# A nanobody against a bacterial family 2 glycosyl transferase

Target sequence: MKSRLSVTVITHNEEANIVDCLESASWANEIVVLDSDSTDRTVLWAKQFTDRVYSVPWHGFGKNKNQAIDEARMEWIFVLDADERITPALRREIQEILKGDGPADGYRVPRRNHFCGRFIRHLGWYPDYSIRLFRKANGRFIEREVHESVEINGSVGTLREPMLHYTYRTISDFVLRMDRYSTLAAQELLKQDKKPHFGELVWRPFFTFLSLYALKKGFLEGRAGYTLAFLYSTYNFLKYYKFRELHEQRAKDGGQPLED

Starting nanobody, numbered sequentially along the chain: QVQLVETGGGLVQAGGSLRLSCAASGSTYIIVSMGWFRQAPGKEREFVATINLVEEKTYYADSVKGRFTISRDNGKNMVYLQMHSLKPEDTAIYYCAAYAISDELFIGYETYWGQGTQVTVSS

Predicted structure:
Amino acid sequence: MKSRLSVTVITHNEEANIVDCLESASWANEIVVLDSDSTDRTVLWAKQFTDRVYSVPWHGFGKNKNQAIDEARMEWIFVLDADERITPALRREIQEILKGDGPADGYRVPRRNHFCGRFIRHLGWYPDYSIRLFRKANGRFIEREVHESVEINGSVGTLREPMLHYTYRTISDFVLRMDRYSTLAAQELLKQDKKPHFGELVWRPFFTFLSLYALKKGFLEGRAGYTLAFLYSTYNFLKYYKFRELHEQRAKDGGQPLED
Amino acid sequence: QVQLVETGGGLVQAGGSLRLSCAASGSTYIIVSMGWFRQAPGKEREFVATINLVEEKTYYADSVKGRFTISRDNGKNMVYLQMHSLKPEDTAIYYCAAYAISDELFIGYETYWGQGTQVTVSS
């Protein structure tokens, strides 16, 4: 089989992940690793899988991913994050695509998201698609400094077999994101010229829990299902509580009276 | 769904200025960043500027640093790109983009694009 696939990985202090990540890609024709200022054993471990390990300044996710693509020598690129793993089934599906002229120029891959080490099949966490496999000539990351997406010049297909993604390693990771997002969501509510109502602090968390745990089958996910339903319920409580706080502060600053 | 509408494009002389606006709407997503990209005829879409709404930090492509300023309207879902010292190579379709996550699940980040607005810089 012709050498057709480069796997690219960008890293910063990923010693806990990098061995499993690169081991899952060891079947590829080439692995390119771009490391940005790791101070742990990330680079030491990465060099056990490839001699294509580069030290580069951090320029943002999109820029650094594009730089890794630029260093890749093969026709096809698979972009793999350090907290992800290519499954054996996904490997086989990619290899079948690469045997022929696949009908698309890029491919979306379903991700199996994990909460504290457990794959979550329900609660709307699966499938979760991301474009990861594409012809080098047809795909570039849109270079933004925070979160990035790939743009494909051409058609985009969808693969059936998933990769693994370790989405939230700890409950603390989830709670930190919950805090930030509830603040942004509360600000959005304030912009809609809505009034806060106390009942929203009671019935919205309740229905969120019921919807996720019962209707979205959170009960099938054991303790993690309960935990996630509770966390999302808490998110809704925080969102509406913060909305009330912002509404009260606006009234003090602008002189508008508060209700309830 | 996030819907983005760009305004403010047009024809301008080299050295001139334009201000692009982008209005975002949508009730089921949390917008975590907004930004501008551009695509000249026959070229790939390229990053111009972005603002992270969580950290309130701005980022610029090297080609526009010092000439373009991205900002937001506090109280509205509006993002602006103030362009100064425009050059003919700035001629492109400018797209507003938003990076968003579901308000319900915090999974499945999505990028949303506007229809684009043409900016033409004549020499």
């Amino acid at each position: 089989m012709k050498s057709r696939l480069s796997v690219t990985v960008i890293t910063h202090n990923e010693e806990a992940n990098i061995v499993d990540c690169l081991e899952s890609a060891s079947w590829a024709n080439e692995i390119v690793v771009l490391d940005s200022d790791s101070t742990d054993r990330t680079v030491l471990w990465a060099k056990q899988f490839t001699d294509r390990v580069y030290s580069v300044p951090w320029h943002g996710f999109g820029k650094n991913k594009n730089q890794a693509i630029d260093e890749a020598r093969m026709e096809w690129i698979f972009v793999l994050d350090a907290d992800e793993r290519i499954t054996p089934a996904l490997r086989r599906e990619i290899q079948e695509i690469l045997k022929g002229d696949g009908p698309a120029d890029g491919y979306r891959v379903p991700r199996r998201n994990h909460f504290c080490g457990r794959f979550i099949r329900h609660l709307g966490w699966y499938p979760d698609y991301s474009i990861r496999l594409f012809r080098k000539a047809n795909g570039r990351f849109i270079e933004r400094e925070v979160h990035e997406s790939v743009e494909i010049n051409g058609s985009v297909g969808t693969l059936r077999e998933p990769m693994l993604h370790y989405t939230y390693r700890t409950i603390s990771d989830f709670v930190l994101r919950m805090d930030r997002y509830s603040t942004l969501a509360a600000q959005e509510l304030l912009k809609q010229d809505k009034k806060p109502h106390f009942g929203e602090l009671v019935w919205r968390p309740f229905f969120t829990f019921l919807s996720l745990y019962a209707l979205k089958k959170g009960f099938l996910e054991g303790r993690a299902g309960y935990t996630l339903a509770f966390l999302y319920s808490t998110y809704n409580f925080l969102k509406y509580y913060k909305f009330r706080e912002l509404h009260e502060q606006r009234a003090k600053d602008g002189g508008q009276p508060l209700e309830d | 769904q996030v819907q983005l509408v760009e305004t403010g494009g047009g024809l301008v002389q080299a050295g001139g200025s334009l201000r692009l606006s982008c209005a975002a709407s949508g009730s089921t997503y949390i917008i975590v960043s907004m930004g501008w990209f551009r695509q000249a005829p026959g070229k790939e879409r390229e990053f111009v500027a972005t603002i992270n709404l969580v950290e309130e930090k701005t980022y610029y492509a090297d080609s526009v640093k010092g000439r373009f300023t991205i900002s937001r309207d506090n109280g509205k879902n509006m993002v602006y790109l103030q362009m100064h010292s425009l050059k003919p190579e700035d001629t492109a379709i400018y797209y507003c983009a938003a990076y968003a996550i579901s308000d319900e699940l915090f999974i499945g980040y999505e990028t949303y694009w506007g229809q684009g607005t043409q900016v033409t810089v004549s020499s």

The effect of each mutation was inferred from modelling, so structures and outcomes alike were computed rather than measured.

## F106Y

The nanobody's F106, in CDR3, lay against target residues F174, M178, Y181, Y232 and Y235, and its backbone hydrogen-bonded to target Y168. For F106Y, predicted affinity fell below that of the starting design, which remained the parent. No reliable binding mode emerged. The largely aromatic pocket may have lacked room or a partner for the added hydroxyl.

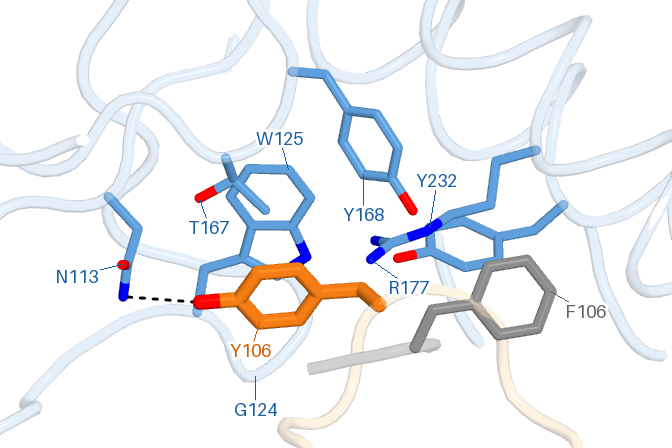
F106Y beside target Y168, R177 and Y232, with the old side chain gray, the new one orange and target residues blue. Here and below, any dashes link polar atoms that lie close in one sampled model; the discussion ignores those that don't recur across predictions.

## E104R/G108A/Y109L

In CDR3, E104 grazed target K216 and Y232, G108 brushed target D128, and Y109 hydrogen-bonded to target Y181. What these mutations did to predicted binding was weaken it. The complex was too uncertain to interpret. Leucine could not replace the tyrosine's hydrogen bond, and arginine might have repelled target K216, but neither effect was isolated.

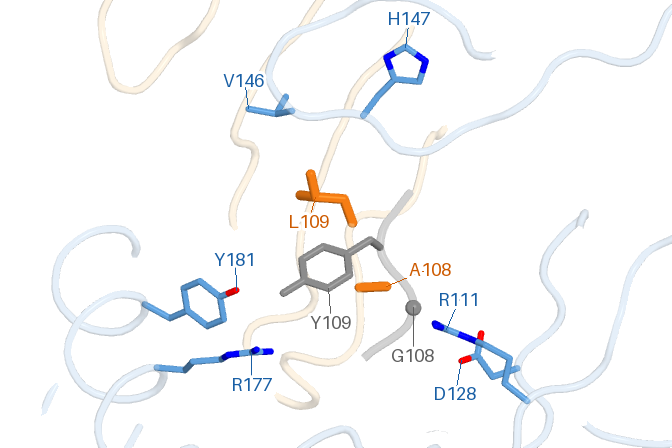
Y109L and G108A near target D128, R177 and Y181.

## I30L/A98P/Y99H

CDR1's I30 rested on target Y181 and L184. In CDR3, A98 had no lasting contact, while Y99 lay against target R144 and H147, hydrogen-bonding to the latter. Modelled binding deteriorated versus the parent, leaving no dependable pose. Proline may have distorted the base of CDR3, although either accompanying mutation could have been responsible.

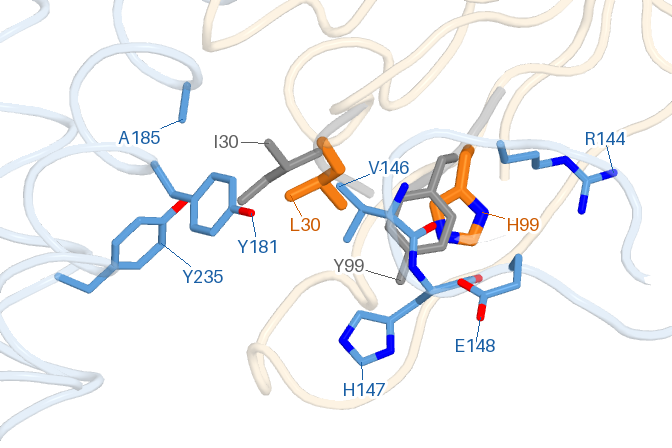
Y99H and I30L with target R144, H147 and Y181.

## D103E

CDR3's D103 touched and hydrogen-bonded to target Y235 and formed a salt bridge with target K239. Predicted affinity stayed about level for D103E, and the parent was kept. Glutamate reproduced all these interactions, suggesting that the site could accommodate an extra methylene.

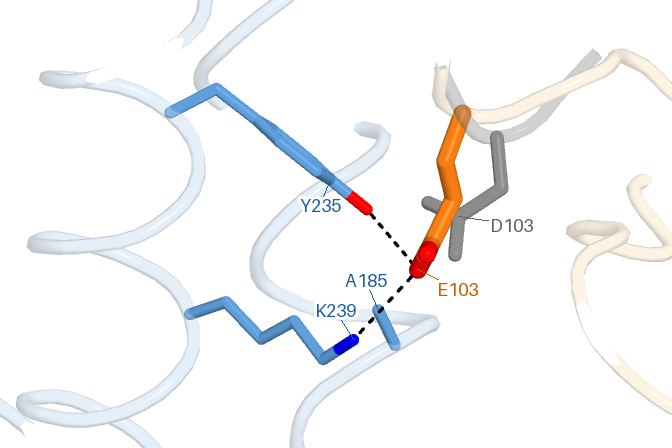
D103E beside target Y235 and K239.

## A98L

The nanobody's A98 had no persistent contact with the target. What A98L did to expected binding was leave it essentially as it was, and it was not retained. Leucine made no steady contact either, so its bulk probably added little, although the nanobody's L105 now packed against target Y232.

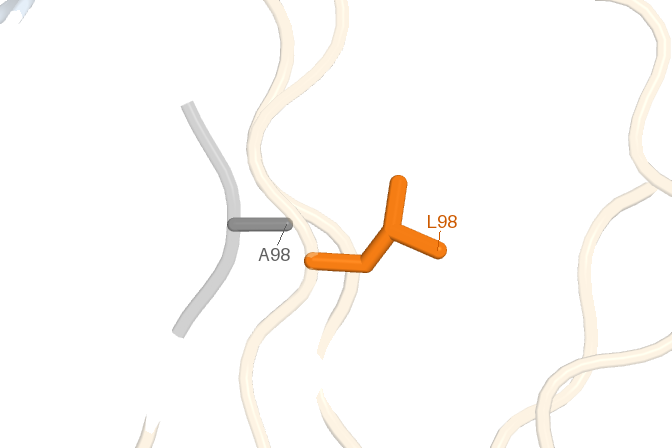
A98L, with no target residue close enough to be drawn.

## I30T

The nanobody's I30 covered Y181 and L184 on a target helix. With I30T, predicted binding declined relative to the parent, and the nanobody could not be placed reliably. Threonine kept the branching but was smaller and more polar, probably a poorer match for this hydrophobic patch.

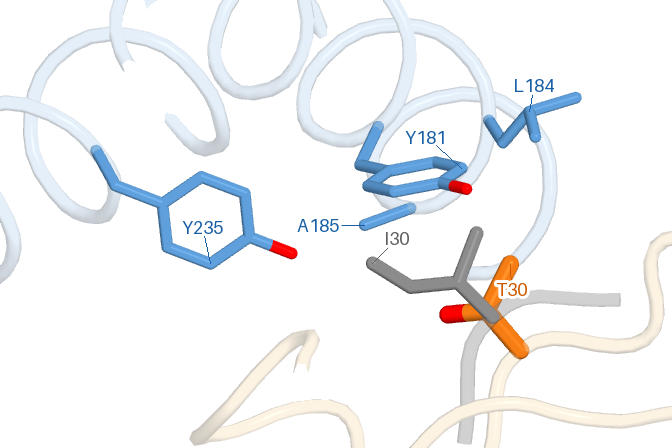
I30T near target Y181, L184 and A185.

## D103N

The nanobody's D103 paired its charge with target K239 and hydrogen-bonded to target Y235. Computed affinity was roughly flat for D103N, so the parent stood. Asparagine hydrogen-bonded to both residues, and the nanobody's L105 again settled against target Y232. Neutral hydrogen bonds apparently served about as well as the salt bridge.

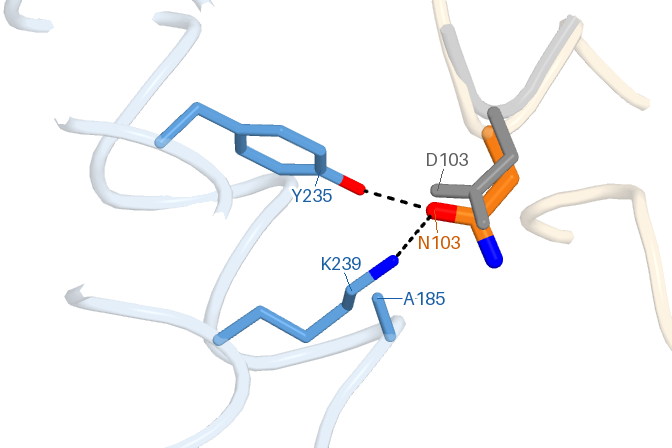
D103N beside target Y235 and K239.

## I30L/Y99F/I107A

The nanobody's I30 contacted target Y181 and L184, its Y99 met target R144 and H147, and CDR3's I107 leaned on target W125. The effect of this trio was to weaken predicted binding. No credible pose resulted. Reshaping residue 30, removing a hydroxyl at 99 and shortening residue 107 could each have contributed.

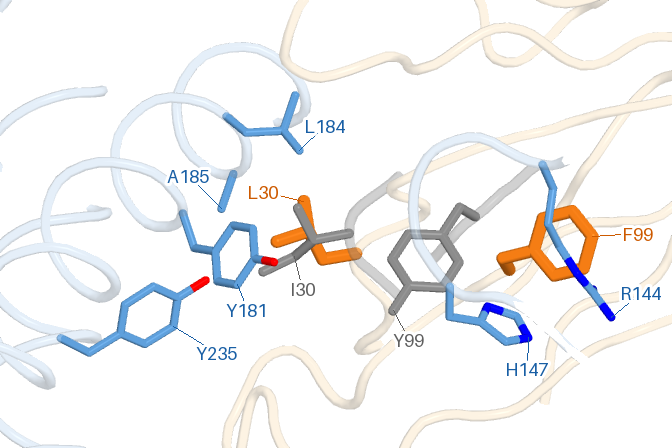
I30L and Y99F with target R144, H147, Y181 and L184.

## L53P/E104R/F106Y

CDR2's L53 only skimmed target L184, as CDR3's E104 did target K216 and Y232, while F106 occupied the target's aromatic pocket. Modelled binding was poorer than the parent's, with no trustworthy placement. F106Y had been unfavorable alone and might have sufficed, so little could be learned about the other mutations.

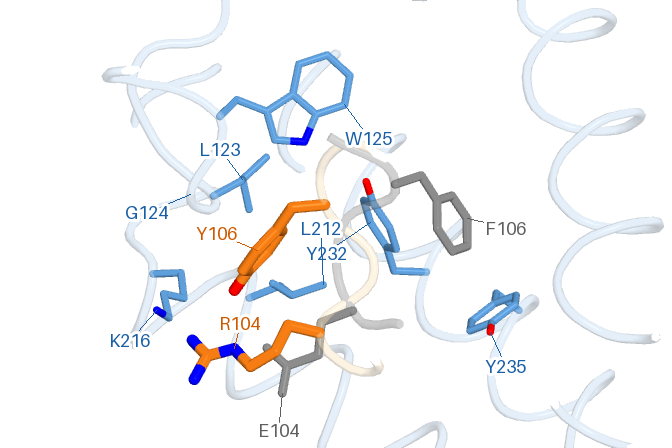
F106Y and E104R near target K216, Y232 and Y235.

## F106K

The ring of the nanobody's F106 sat among target F174, M178, Y181, Y232 and Y235. For F106K, predicted affinity dropped. The binding geometry was unresolved, but lysine would have exchanged a flat hydrophobic surface for a charge that is costly to bury. Like tyrosine, it brought polarity to a site that seemed to prefer none.

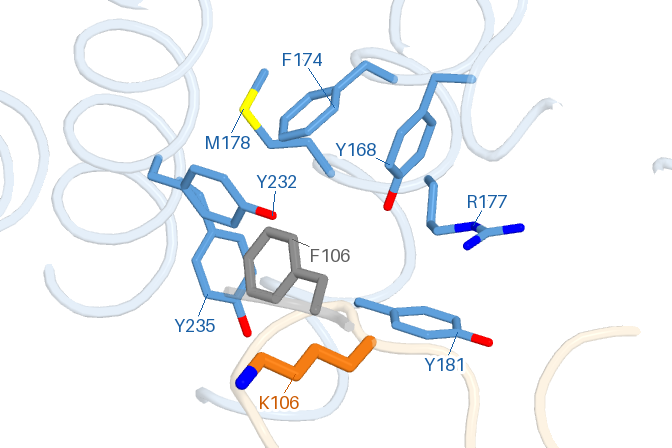
F106K among target F174, M178, Y181, Y232 and Y235.

## S33F

CDR1's S33 made no consistent contact with the target. What S33F did to computed binding was weaken it. No convincing complex formed, so contacts offered no explanation. A large ring may have crowded the interface or the neighboring nanobody loops.

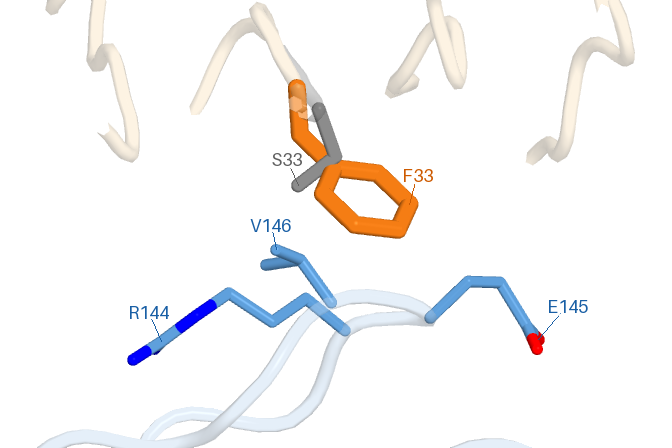
S33F near target R144, E145 and V146.

## I30T/T50V/F106S

The nanobody's I30 lay on target Y181 and L184, CDR2's T50 lightly touched target R144 and E145, and F106 filled the aromatic pocket. Predicted binding worsened against the parent, and the pose was indeterminate. I30T had already fared poorly alone, and serine would probably have left the pocket largely empty. The contribution of T50V could not be separated.

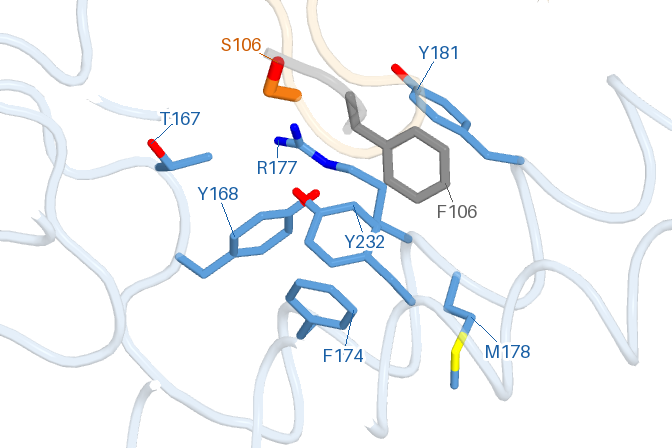
F106S among target F174, M178, Y181 and Y232.

## M34V/I101V/G108H

CDR1's M34 had no stable target contact. In CDR3, I101 pressed on target Y181 and G108 scarcely reached target D128. Predicted affinity rose sharply, and this candidate became the parent.

In the nanobody, V34 still made no steady contact, V101 stayed on target Y181, and H108 packed against D128 on a target strand. Its L105 gained contact with target Y232, while F106 lost its contact with target M178 and its backbone hydrogen bond to target Y168. Histidine offered a plausible polar partner for the aspartate, but the valines might equally have helped the loops settle, and no mutation was tested alone.

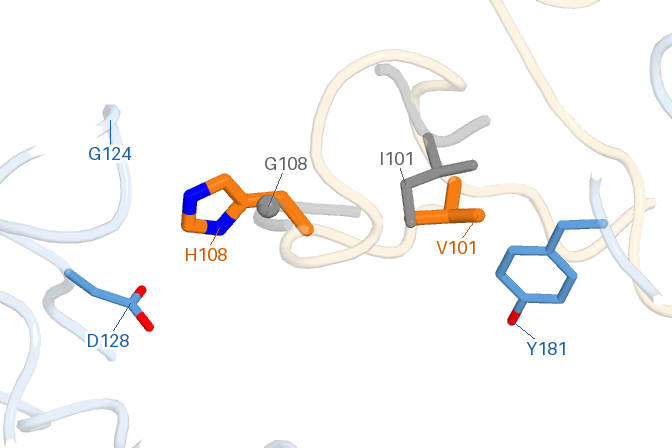
I101V and G108H with target G124, D128 and Y181.

## S33A

In the new parent, the nanobody's S33 still lacked a steady target contact. What S33A did to predicted binding was strengthen it, and the mutation was carried forward.

A33 packed against F61 in a target loop. Framework F37 and CDR2's T50 also met that ring, and T50 hydrogen-bonded to the backbone of target H59. A small nonpolar side chain probably let the loop approach closely. That would also fit the poorer result with bulky phenylalanine, although it was tested in the earlier parent.

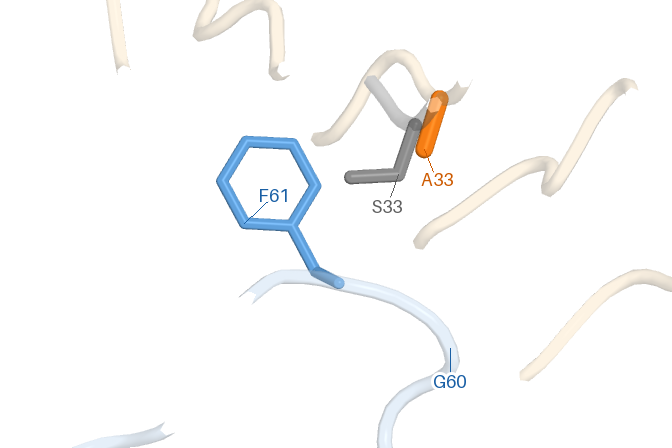
S33A beside target G60 and F61.

## L105T

CDR3's L105 lay against target G124 and Y232, with a backbone hydrogen bond to the latter. Modelled binding held about steady with L105T, and the parent was retained.

Threonine kept that bond and packed on target G124 and W125, but the pose shifted. The nanobody's A33 and F37 left target F61, and its F47 left target H59. Its I30, A33 and Y99 gained contacts with target Y235, V146 and R144, respectively, which may have offset the losses.

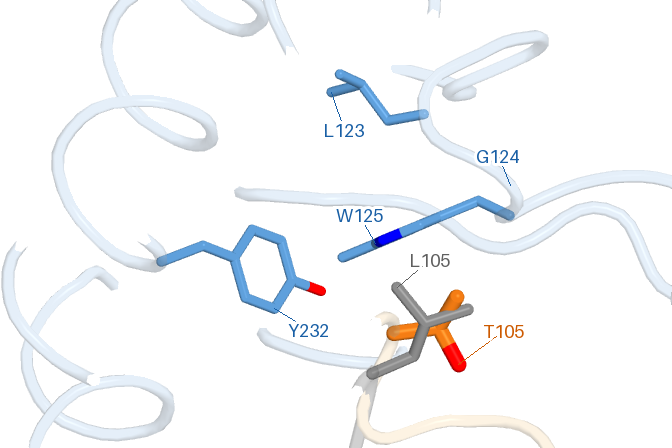
L105T near target G124, W125 and Y232.

## L105Y

The parent's L105 spanned target G124 and Y232. For L105Y, expected affinity went down.

Tyrosine preserved the backbone bond to target Y232, packed on target L123 and G124, and hydrogen-bonded to target K216. However, the nanobody's A33 and F37 lost target F61, and its T50 lost the bond to target H59. The larger ring may have displaced the nanobody without enough compensation, since threonine had also given up those F61 contacts at no clear cost.

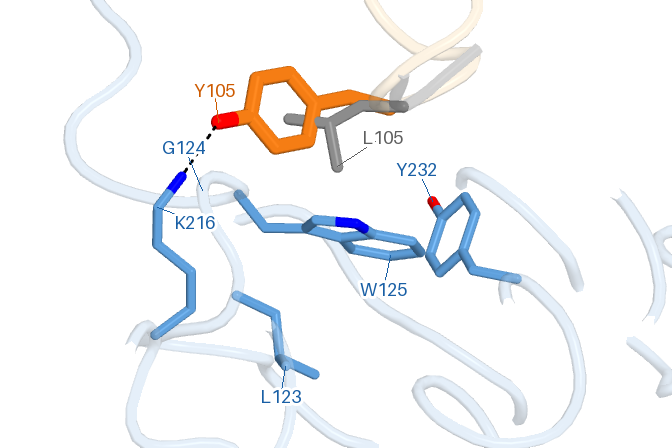
L105Y with target L123, G124, K216 and Y232.

## E110H

CDR3's E110 rested against H147 in a target loop. What E110H did to predicted binding was weaken it, so the parent stayed.

Histidine found no lasting partner. The nanobody's A33 and F37 again parted from target F61, and T50's bond to target H59 disappeared. Glutamate's contact may therefore have helped hold the nanobody in position for these other interactions.

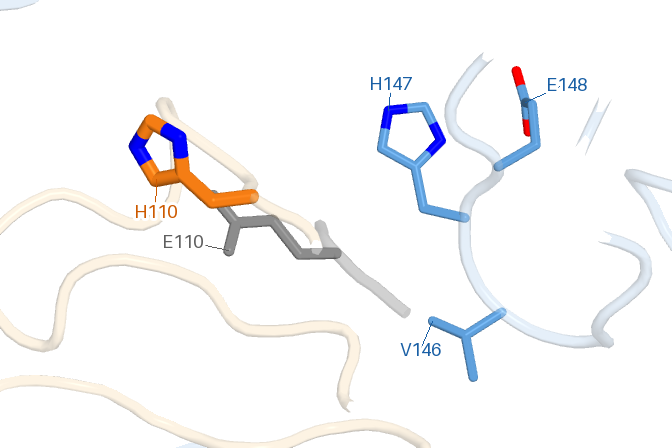
E110H near target V146, H147 and E148.

## What the predictions favored

The best design carried S33A/M34V/I101V/G108H, and its predicted binding was far stronger than that of the starting nanobody.

Final sequence: QVQLVETGGGLVQAGGSLRLSCAASGSTYIIVAVGWFRQAPGKEREFVATINLVEEKTYYADSVKGRFTISRDNGKNMVYLQMHSLKPEDTAIYYCAAYAVSDELFIHYETYWGQGTQVTVSS

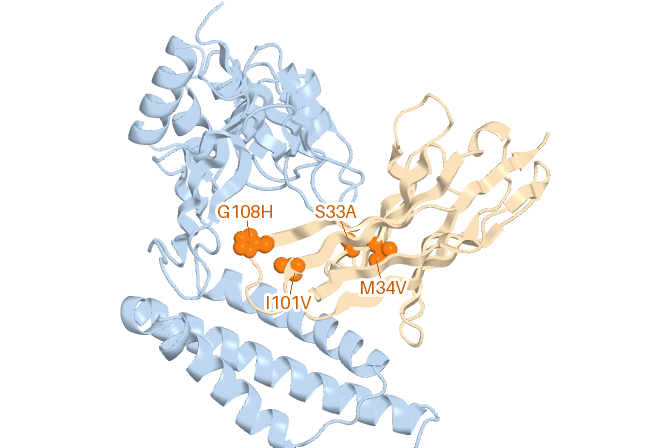
The whole final complex, with the target pale blue, the nanobody pale orange and side chains that differ from the start as orange spheres.

The predictions favored hydrophobic packing on the target's helices. In the confidently modelled final complex, the nanobody's F106 sat among target F174, Y181, Y232 and Y235, while its I30, V32 and V101 converged on target Y181. Polar partners bordered this core: nanobody H108 hydrogen-bonded to target D128, Y109 bonded to target R177 and Y181, and D103 paired with target K239. Aspartate, glutamate and asparagine served similarly at nanobody position 103.

Two target loops extended the interface. The one spanning W58 to G62 presented F61 to the nanobody's A33, F37, T50 and Y99, and favored a small nonpolar residue at position 33. The other offered H147, where nanobody E110 was preferred to histidine.

The predictions thus favored keeping phenylalanine at nanobody position 106, isoleucine at 30, alanine at 33, glutamate at 110 and a modestly sized residue at 105, along with the V34/V101/H108 combination. They argued against polar replacements at 30 or 106, bulky rings at 33 or 105, and histidine at 110.